Scientist: Which surface of the target does the binder cover?

Colleague: The target is the MPN domain of the UPF0758 protein Sde_3678 from Saccharophagus degradans. The binder, an antibody Fv, covers a lysine- and glutamine-bearing helix and the neighbouring C-terminal stretch. Every structure and effect on binding here is a computed estimate, not a measurement.

Scientist: The target sequence is SLTSTTAVKQFVSAQLRHRQSEVFALILLNTQNQLIKFVELFNGTIDSASVYPREVVKTALSHNAAAVILAHNHPSGIAEPSEPDKAITKRLQQALQLVDIRTLDHLVVGDTEAVSFAERGWI

The starting antibody is VH: EVQLVESGGGLIQPGGSLRLSCAASGLFIEFSAMSWVRQAPGKGLEWVSVIYGDGNTKYADSVKGRFTISRDNSKNTLYLQMNSLRAEDTAVYYCARITWIEASWGQGTLVTVSS VL: DIQMTQSPSSLSASVGDRVTITCQASQDIYDYLNWYQQKPGKAPKLLIYDATTLQTGVPSRFSGSGSGTDFTFTISSLQPEDIATYYCQQSYDYPLTFGQGTRLEIK

Computed backbone of the complex, before any changes:
Amino acid sequence: SLTSTTAVKQFVSAQLRHRQSEVFALILLNTQNQLIKFVELFNGTIDSASVYPREVVKTALSHNAAAVILAHNHPSGIAEPSEPDKAITKRLQQALQLVDIRTLDHLVVGDTEAVSFAERGWI
Amino acid sequence: EVQLVESGGGLIQPGGSLRLSCAASGLFIEFSAMSWVRQAPGKGLEWVSVIYGDGNTKYADSVKGRFTISRDNSKNTLYLQMNSLRAEDTAVYYCARITWIEASWGQGTLVTVSS
Amino acid sequence: DIQMTQSPSSLSASVGDRVTITCQASQDIYDYLNWYQQKPGKAPKLLIYDATTLQTGVPSRFSGSGSGTDFTFTISSLQPEDIATYYCQQSYDYPLTFGQGTRLEIK
């Protein structure tokens, strides 16, 4: 069960930390916050031009997700979110909110650590 | 939908202690920063304290050393332990989750500090 | 800490008037600014987030503008139900901080 930020960070890091390009992924959760599916959705530079809200919303709806956790890695190894990361997160959160899907967190995975937007109070 | 319900307010004498509770539903407090915000009668809003998802905390200077924010993730409940209360702590205390695009507030619980 | 300076502290206007409230941050907060409406005995209600985005269900007569350090909240045509106290609040960093509030009254 993915019921703590620590558990989510460990899960996501195991999936993404070693990847050589930026990968944007979704953790899809049911109403009890149990994992439905982990979906790698976009590959390459992650920004507002390469991350499509309609595809995120479509993917979440097609799996009947009640909530999502957003995730991506920084191949540089530095987990600190960029301004583009922050901007796309706000945009996705707004899009998902319109269809009653909660965005619980966004995790940015580096070499040795992951940063949680929720822990920063941003979402 | 997100609901935040505060309880534990009341009348207390100066120097006394009181613990406020905020029961949350529709969100998991472990994933979000949670705040207490207070409002003295006829006055503006004053942020009091935050607990982040990782458990780190911050306090307004006016309450530092006297108030302790905490949470019980298993009960999805936020707490504010208030010690050494003063007359100027008299206020409605709100539990709040304030993010970049959302703001959820409880209805508030009144704390009156008076002889 | 980021200080939020709101003005005026009170304002009296007639129904139909354009009302403007300003808020200044002590440092660059980009667009991370909220505007709230609060009626007596009630919790604050979010009207505008991200400096300019209306919350769902908020009438279009309300608007926000600005970025960086200078922000403006406007009611294009004041209605009787808009009597309230208005607050700005920065959401850029903790501690979250509020303007002092503006009490809006009808003449």

I number sequentially along each chain, with HC and LC marking the antibody's heavy and light chains; other residues are the target's. Is the first candidate, LC Tyr49 to Lys, a predicted improvement or regression?

Colleague: A large regression. This framework tyrosine hydrogen-bonds to Gln94, and with lysine the model finds no convincing way to dock the antibody. A positive charge may be unwelcome near a helix that already carries Lys86 and Lys90. The parent sequence, our best so far, stays.

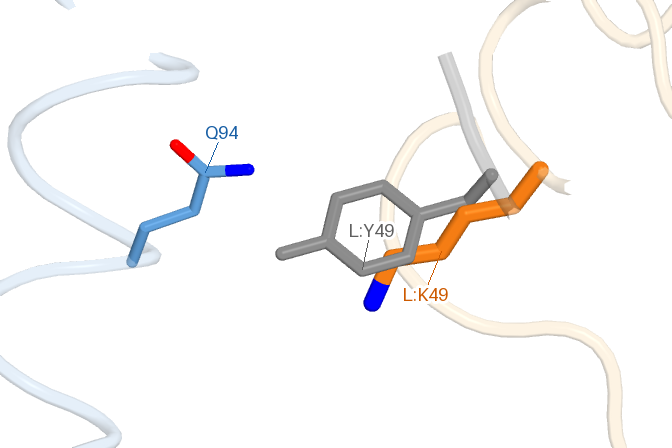
LC Tyr49 to Lys near Gln94, with the old side chain gray, the new one orange and target residues blue. The close-ups each come from a single predicted structure, whose polar contacts are dashed; the text follows the consensus of the predictions, so the two can differ.

Scientist: What is the verdict on HC Ser32 to Gln, HC Thr99 to Val and LC Tyr32 to Asp together: tighter, looser or the same?

Colleague: Looser, by prediction, so we drop them. In the parent, HC Ser32 grazes Ala118 and Ile123, HC Thr99 rests on Trp122 and Ile123, and LC Tyr32 lies against Lys90. The candidate has no reliable placement, so I cannot blame any one mutation.

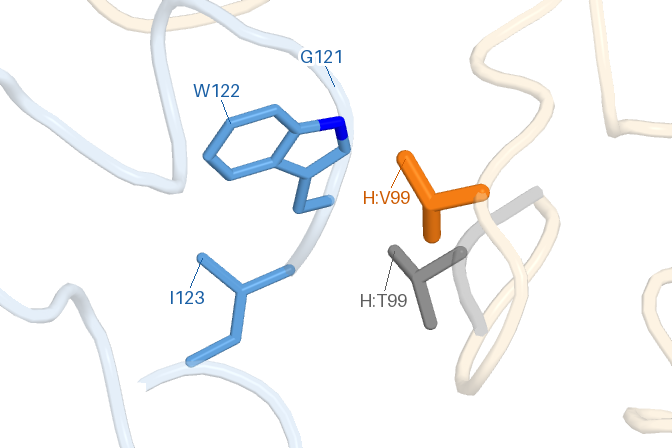
HC Thr99 to Val beside Gly121, Trp122 and Ile123.

Scientist: Would it bind better or worse with HC Thr99 to Val, LC Tyr32 to Asp and LC Asp50 to Leu?

Colleague: Far better in the model, and this becomes the parent sequence. HC Val99 keeps the contact with Trp122 and Ile123. LC Asp32 forms a salt bridge to Lys90, while LC position 50 in CDR-L2 gives up its own and lays leucine against Lys90 and Gln94. Elsewhere, HC Phe31 reaches Ser4, HC Trp100 reaches Thr89 and LC Tyr30 reaches Glu83, though HC Glu102 loses its hydrogen bond to Gln97.

Lysine has a charged tip on a greasy stem, and this arrangement may suit both. The previous candidate, which kept LC Asp50, may have crowded acids together, but it also carried HC Gln32.

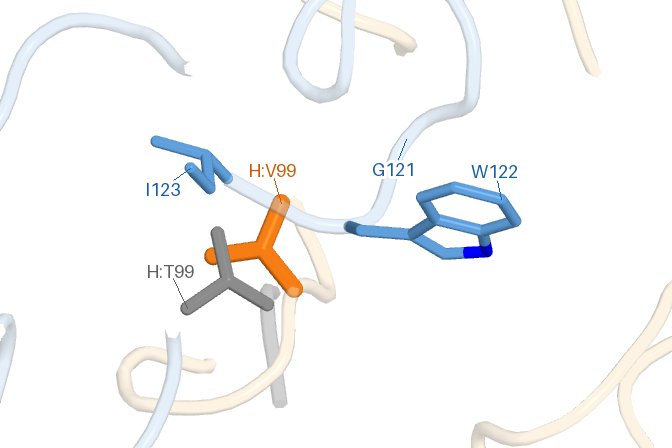
HC Thr99 to Val with Gly121, Trp122 and Ile123.

Scientist: How would you label HC Trp100 to Gln: better, worse or a tie?

Colleague: Predicted to be much worse. This CDR-H3 tryptophan nestles among Lys86, Thr89, Lys90, Phe117 and Trp122, and its backbone hydrogen-bonds to that of Trp122. With glutamine, no dependable complex emerges. A smaller, polar side chain probably cannot replace the broad ring spanning the helix and the C-terminal stretch.

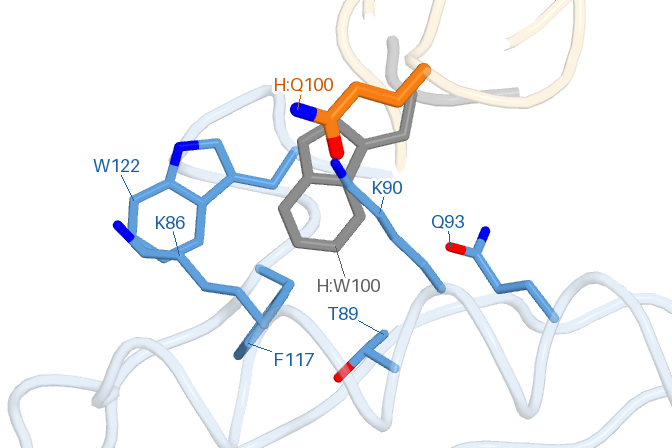
HC Trp100 to Gln among Lys86, Thr89, Lys90, Gln93, Phe117 and Trp122.

Scientist: Is reverting HC Val99 to Thr expected to increase affinity?

Colleague: No change is expected, and valine stays. These similarly shaped side chains both sit against Trp122 and Ile123, although HC Asp54 loses touch with Glu119. This suggests that the earlier gain comes mainly from the LC mutations, whose separate shares remain unknown.

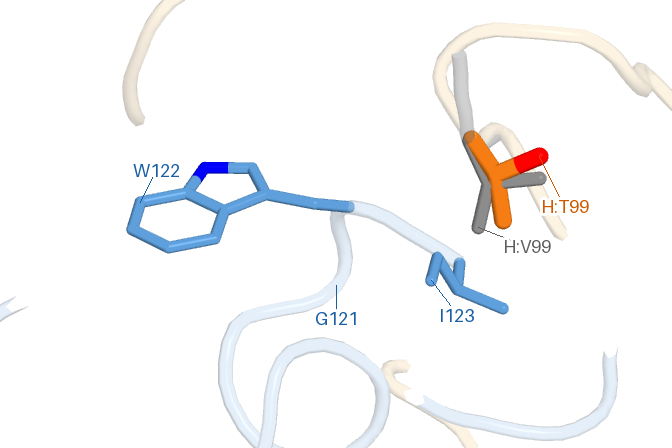
HC Val99 to Thr beside Gly121, Trp122 and Ile123.

Scientist: Is LC Tyr49 to Asp favourable or unfavourable?

Colleague: Neither; the prediction looks neutral, so we keep tyrosine. In the current parent it hydrogen-bonds to Gln97, whereas aspartate makes no lasting contact, and LC Tyr92 stops leaning on Glu83. The bond seems dispensable. That fits lysine's trouble being its charge, though lysine was tried in a different parent.

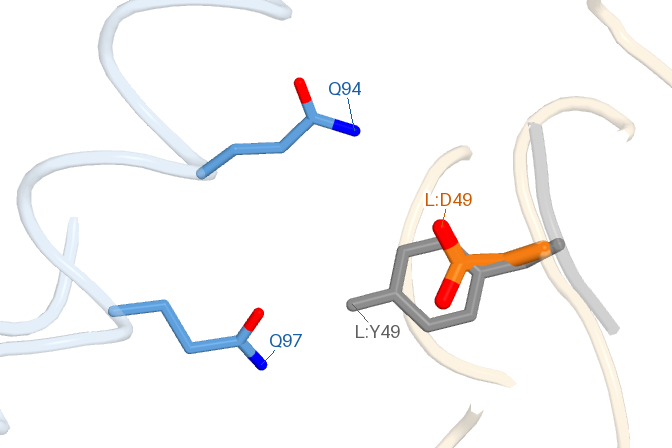
LC Tyr49 to Asp near Gln94 and Gln97.

Scientist: Does HC Gly53 to Asn improve on the parent or set it back?

Colleague: It is predicted to perform on par and is not kept. The CDR-H2 glycine only brushes Glu119. Asparagine lies against Ala118 and Glu119 and hydrogen-bonds to the latter's backbone, while HC Tyr52 gains Gly121. However, HC Phe31 leaves Ser4, and hydrogen bonds from LC Tyr49 to Gln97 and LC Thr53 to Gln94 disappear. Gains and losses may cancel.

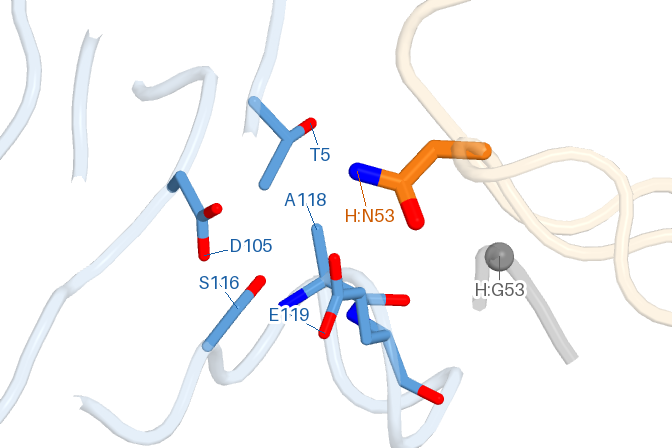
HC Gly53 to Asn with Thr5, Asp105, Ser116, Ala118 and Glu119.

Scientist: Tighter, looser or the same with HC Leu27 to Arg?

Colleague: Tighter in the prediction, so arginine joins the parent sequence. Neither side chain at this CDR-H1 position holds a contact with the target, and LC Tyr92 no longer rests against Glu83. The contacts do not explain the gain.

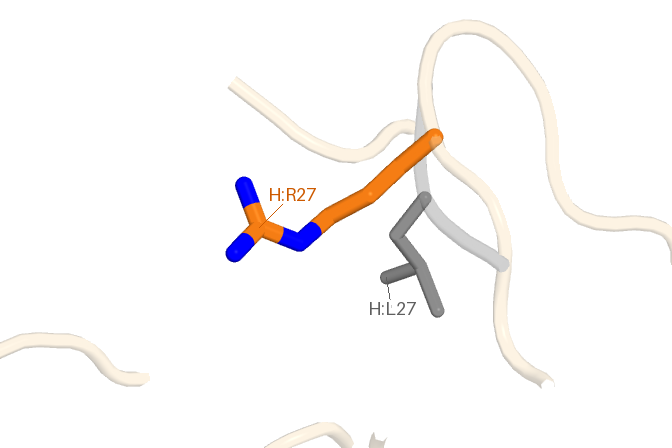
HC Leu27 to Arg, with no target residue close enough to draw.

Scientist: Would LC Asp93 to Asn make it bind better or worse?

Colleague: Neither; modelled binding is similar, and aspartate stays. This CDR-L3 position has no stable target contact either way, so its charge probably matters little. HC Phe31 picks up Thr3 without evident benefit.

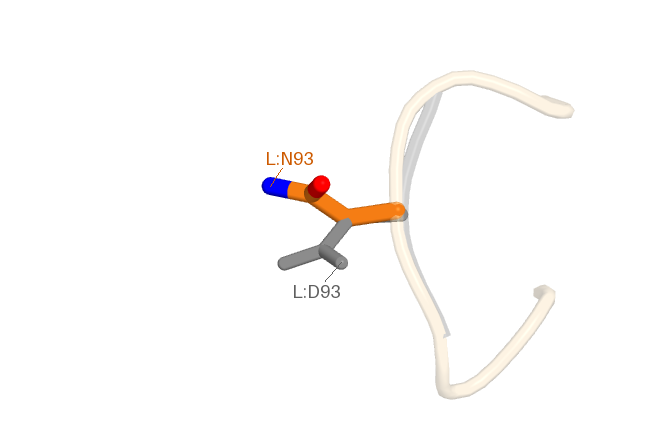
LC Asp93 to Asn, with no target residue within drawing range.

Scientist: Better, worse or a tie for HC Ala33 to Lys?

Colleague: Far worse, as computed. The CDR-H1 alanine just skims Ala118 and Gly121. Lysine presses on Gly121 and hydrogen-bonds to its backbone, and HC Tyr52 also meets Gly121, but LC Tyr92 loses a hydrogen bond to Glu83. The new contacts do not account for such a drop. Perhaps a long, charged side chain is costly in this close space, so alanine stays.

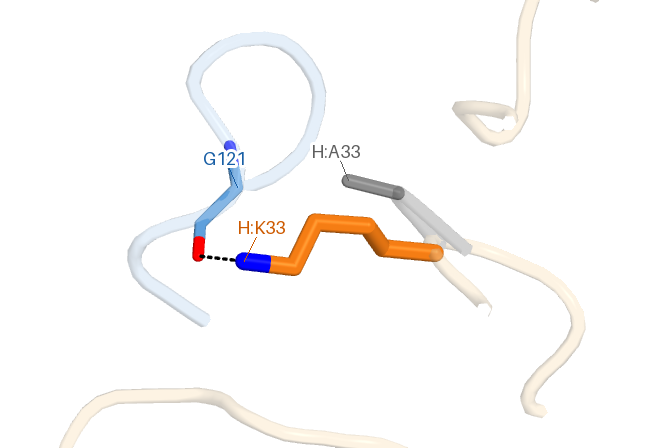
HC Ala33 to Lys next to Gly121.

Scientist: Should affinity rise with HC Ser32 to Gln, HC Tyr52 to Phe and LC Asp93 to Asn?

Colleague: No, it is expected to hold level, and the parent stands. HC Tyr52 touches Arg120, while phenylalanine, lacking the hydroxyl, spreads across Glu119, Arg120 and Gly121. The other mutated positions make no consistent contact before or after. HC Gln32 is thus tolerated in this combination, which weakens the case against it in the second candidate.

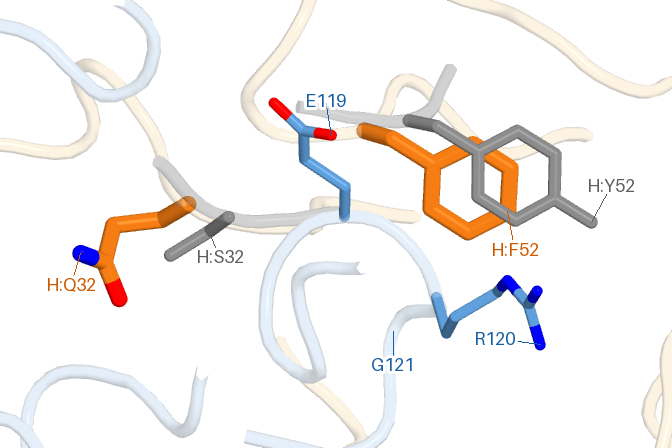
HC Tyr52 to Phe and HC Ser32 to Gln, shown with Glu119, Arg120 and Gly121.

Scientist: Is HC Ile101 to Tyr favourable for binding?

Colleague: The prediction is unfavourable, so isoleucine stays. In this parent, the CDR-H3 isoleucine lies against Gln93. Tyrosine keeps that contact and extends to Ile123, but its rigid ring may be too bulky to sit comfortably against the helix.

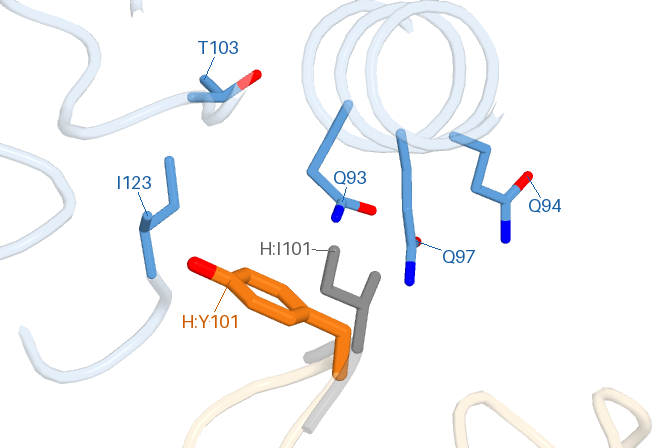
HC Ile101 to Tyr among Gln93, Gln94, Gln97, Thr103 and Ile123.

Scientist: Are HC Asp54 to Gly, HC Trp100 to Phe and LC Tyr49 to Ile together an improvement or a regression?

Colleague: A predicted regression, and none is kept. Glycine removes an acid uncomfortably near Glu119, along with most of that contact. Phenylalanine keeps the backbone bond to Trp122 and tryptophan's other partners, except Thr89. Isoleucine loses the hydrogen bond to Gln97 and only grazes Gln94. Elsewhere, HC Ala33 and HC Tyr52 settle against Gly121, while LC Thr53 loses its bond to Gln94. The smaller ring may contribute, but these effects cannot be separated.

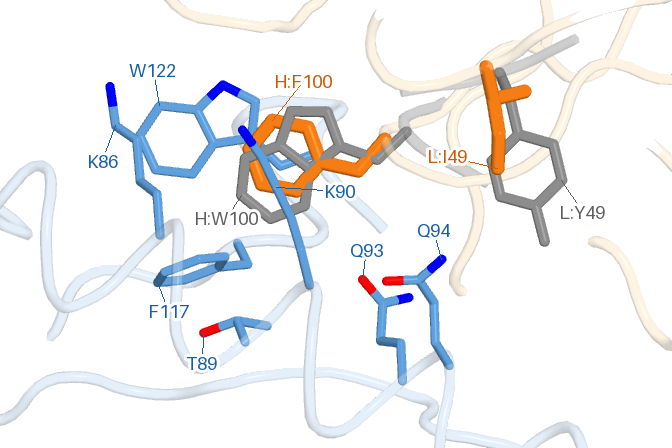
HC Trp100 to Phe and LC Tyr49 to Ile with Lys86, Thr89, Lys90, Gln93, Gln94, Phe117 and Trp122.

Scientist: And your verdict on HC Trp100 to Arg?

Colleague: Much looser, the model suggests, so tryptophan stays. Its contacts from Lys86 across to Trp122 give way to an uncertain placement of the whole antibody. Arginine is large, but it brings positive charge beside Lys86 and Lys90 and, like glutamine, lacks the aromatic ring this site seems to need.

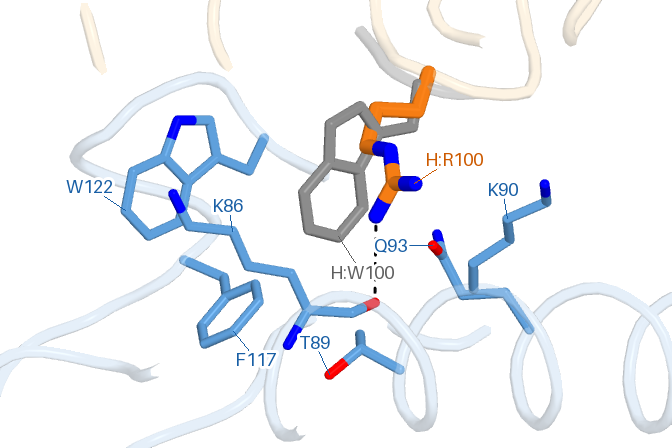
HC Trp100 to Arg among Lys86, Thr89, Lys90, Gln93, Phe117 and Trp122.

Scientist: Would it bind better or worse after HC Ile101 to Leu?

Colleague: Better, by prediction, and leucine enters the parent sequence. Where isoleucine touches Gln93, leucine covers both Gln93 and Gln94, and LC Tyr92 settles back against Glu83. Branching farther from the backbone may let it follow the helix surface without tyrosine's bulk.

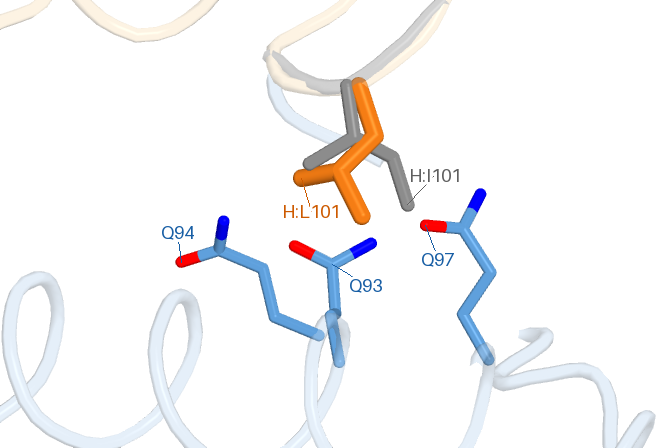
HC Ile101 to Leu beside Gln93, Gln94 and Gln97.

Scientist: Better, worse or a tie for HC Leu101 to Arg?

Colleague: Much worse in the prediction, so leucine stays. Its fit against Gln93 and Gln94 is replaced by no trustworthy docking at all. Arginine is probably too long here, and its charge would sit near Lys90.

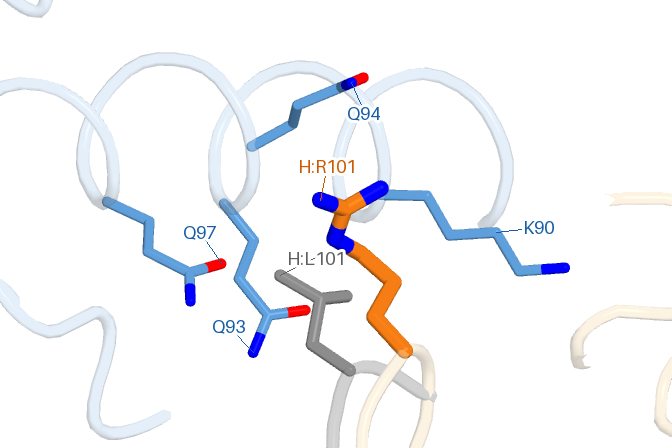
HC Leu101 to Arg near Lys90, Gln93, Gln94 and Gln97.

Scientist: Which design is best overall?

Colleague: The one carrying HC Leu27 to Arg, HC Thr99 to Val, HC Ile101 to Leu, LC Tyr32 to Asp and LC Asp50 to Leu. It is predicted to bind far better than the start, with a confidently modelled interface.

Its sequence is VH: EVQLVESGGGLIQPGGSLRLSCAASGRFIEFSAMSWVRQAPGKGLEWVSVIYGDGNTKYADSVKGRFTISRDNSKNTLYLQMNSLRAEDTAVYYCARIVWLEASWGQGTLVTVSS VL: DIQMTQSPSSLSASVGDRVTITCQASQDIYDDLNWYQQKPGKAPKLLIYLATTLQTGVPSRFSGSGSGTDFTFTISSLQPEDIATYYCQQSYDYPLTFGQGTRLEIK

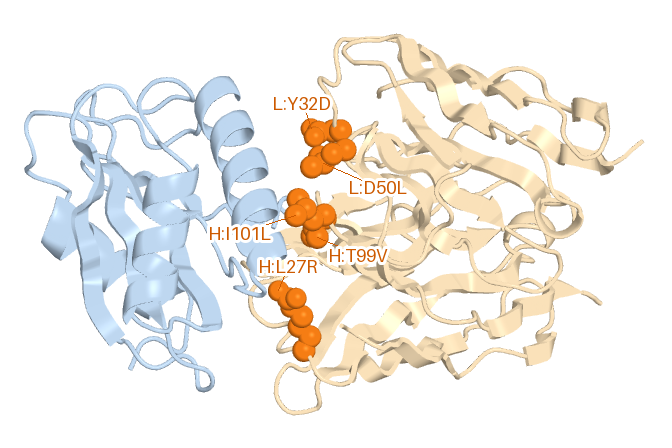
The whole final complex, with the target pale blue, the binder pale orange and side chains that differ from the start as orange spheres.

Scientist: So what does this target want from a binder?

Colleague: The predictions favour tryptophan at HC 100, bridging Lys86, Thr89 and Lys90 to Phe117 and Trp122. Beside it, they favour valine or threonine at HC 99 against Trp122 and Ile123, and leucine at HC 101 over Gln93 and Gln94. Around Lys90, the preferred combination is aspartates at LC 31 and 32 for salt bridges, with leucine at LC 50 for nonpolar contact.

At the rim of the model, LC Tyr30 and LC Tyr92 meet Glu83, LC Thr53 and LC Tyr49 hydrogen-bond to Gln94 and Gln97 respectively, and HC Phe31 covers Ser4 and Thr5. Arginine is favoured at HC 27 for reasons that remain unclear.

The predictions argue against positive side chains facing the lysine-bearing helix at LC 49, HC 100 or HC 101. They also discourage glutamine at HC 100, tyrosine at HC 101 and lysine in place of the small HC Ala33.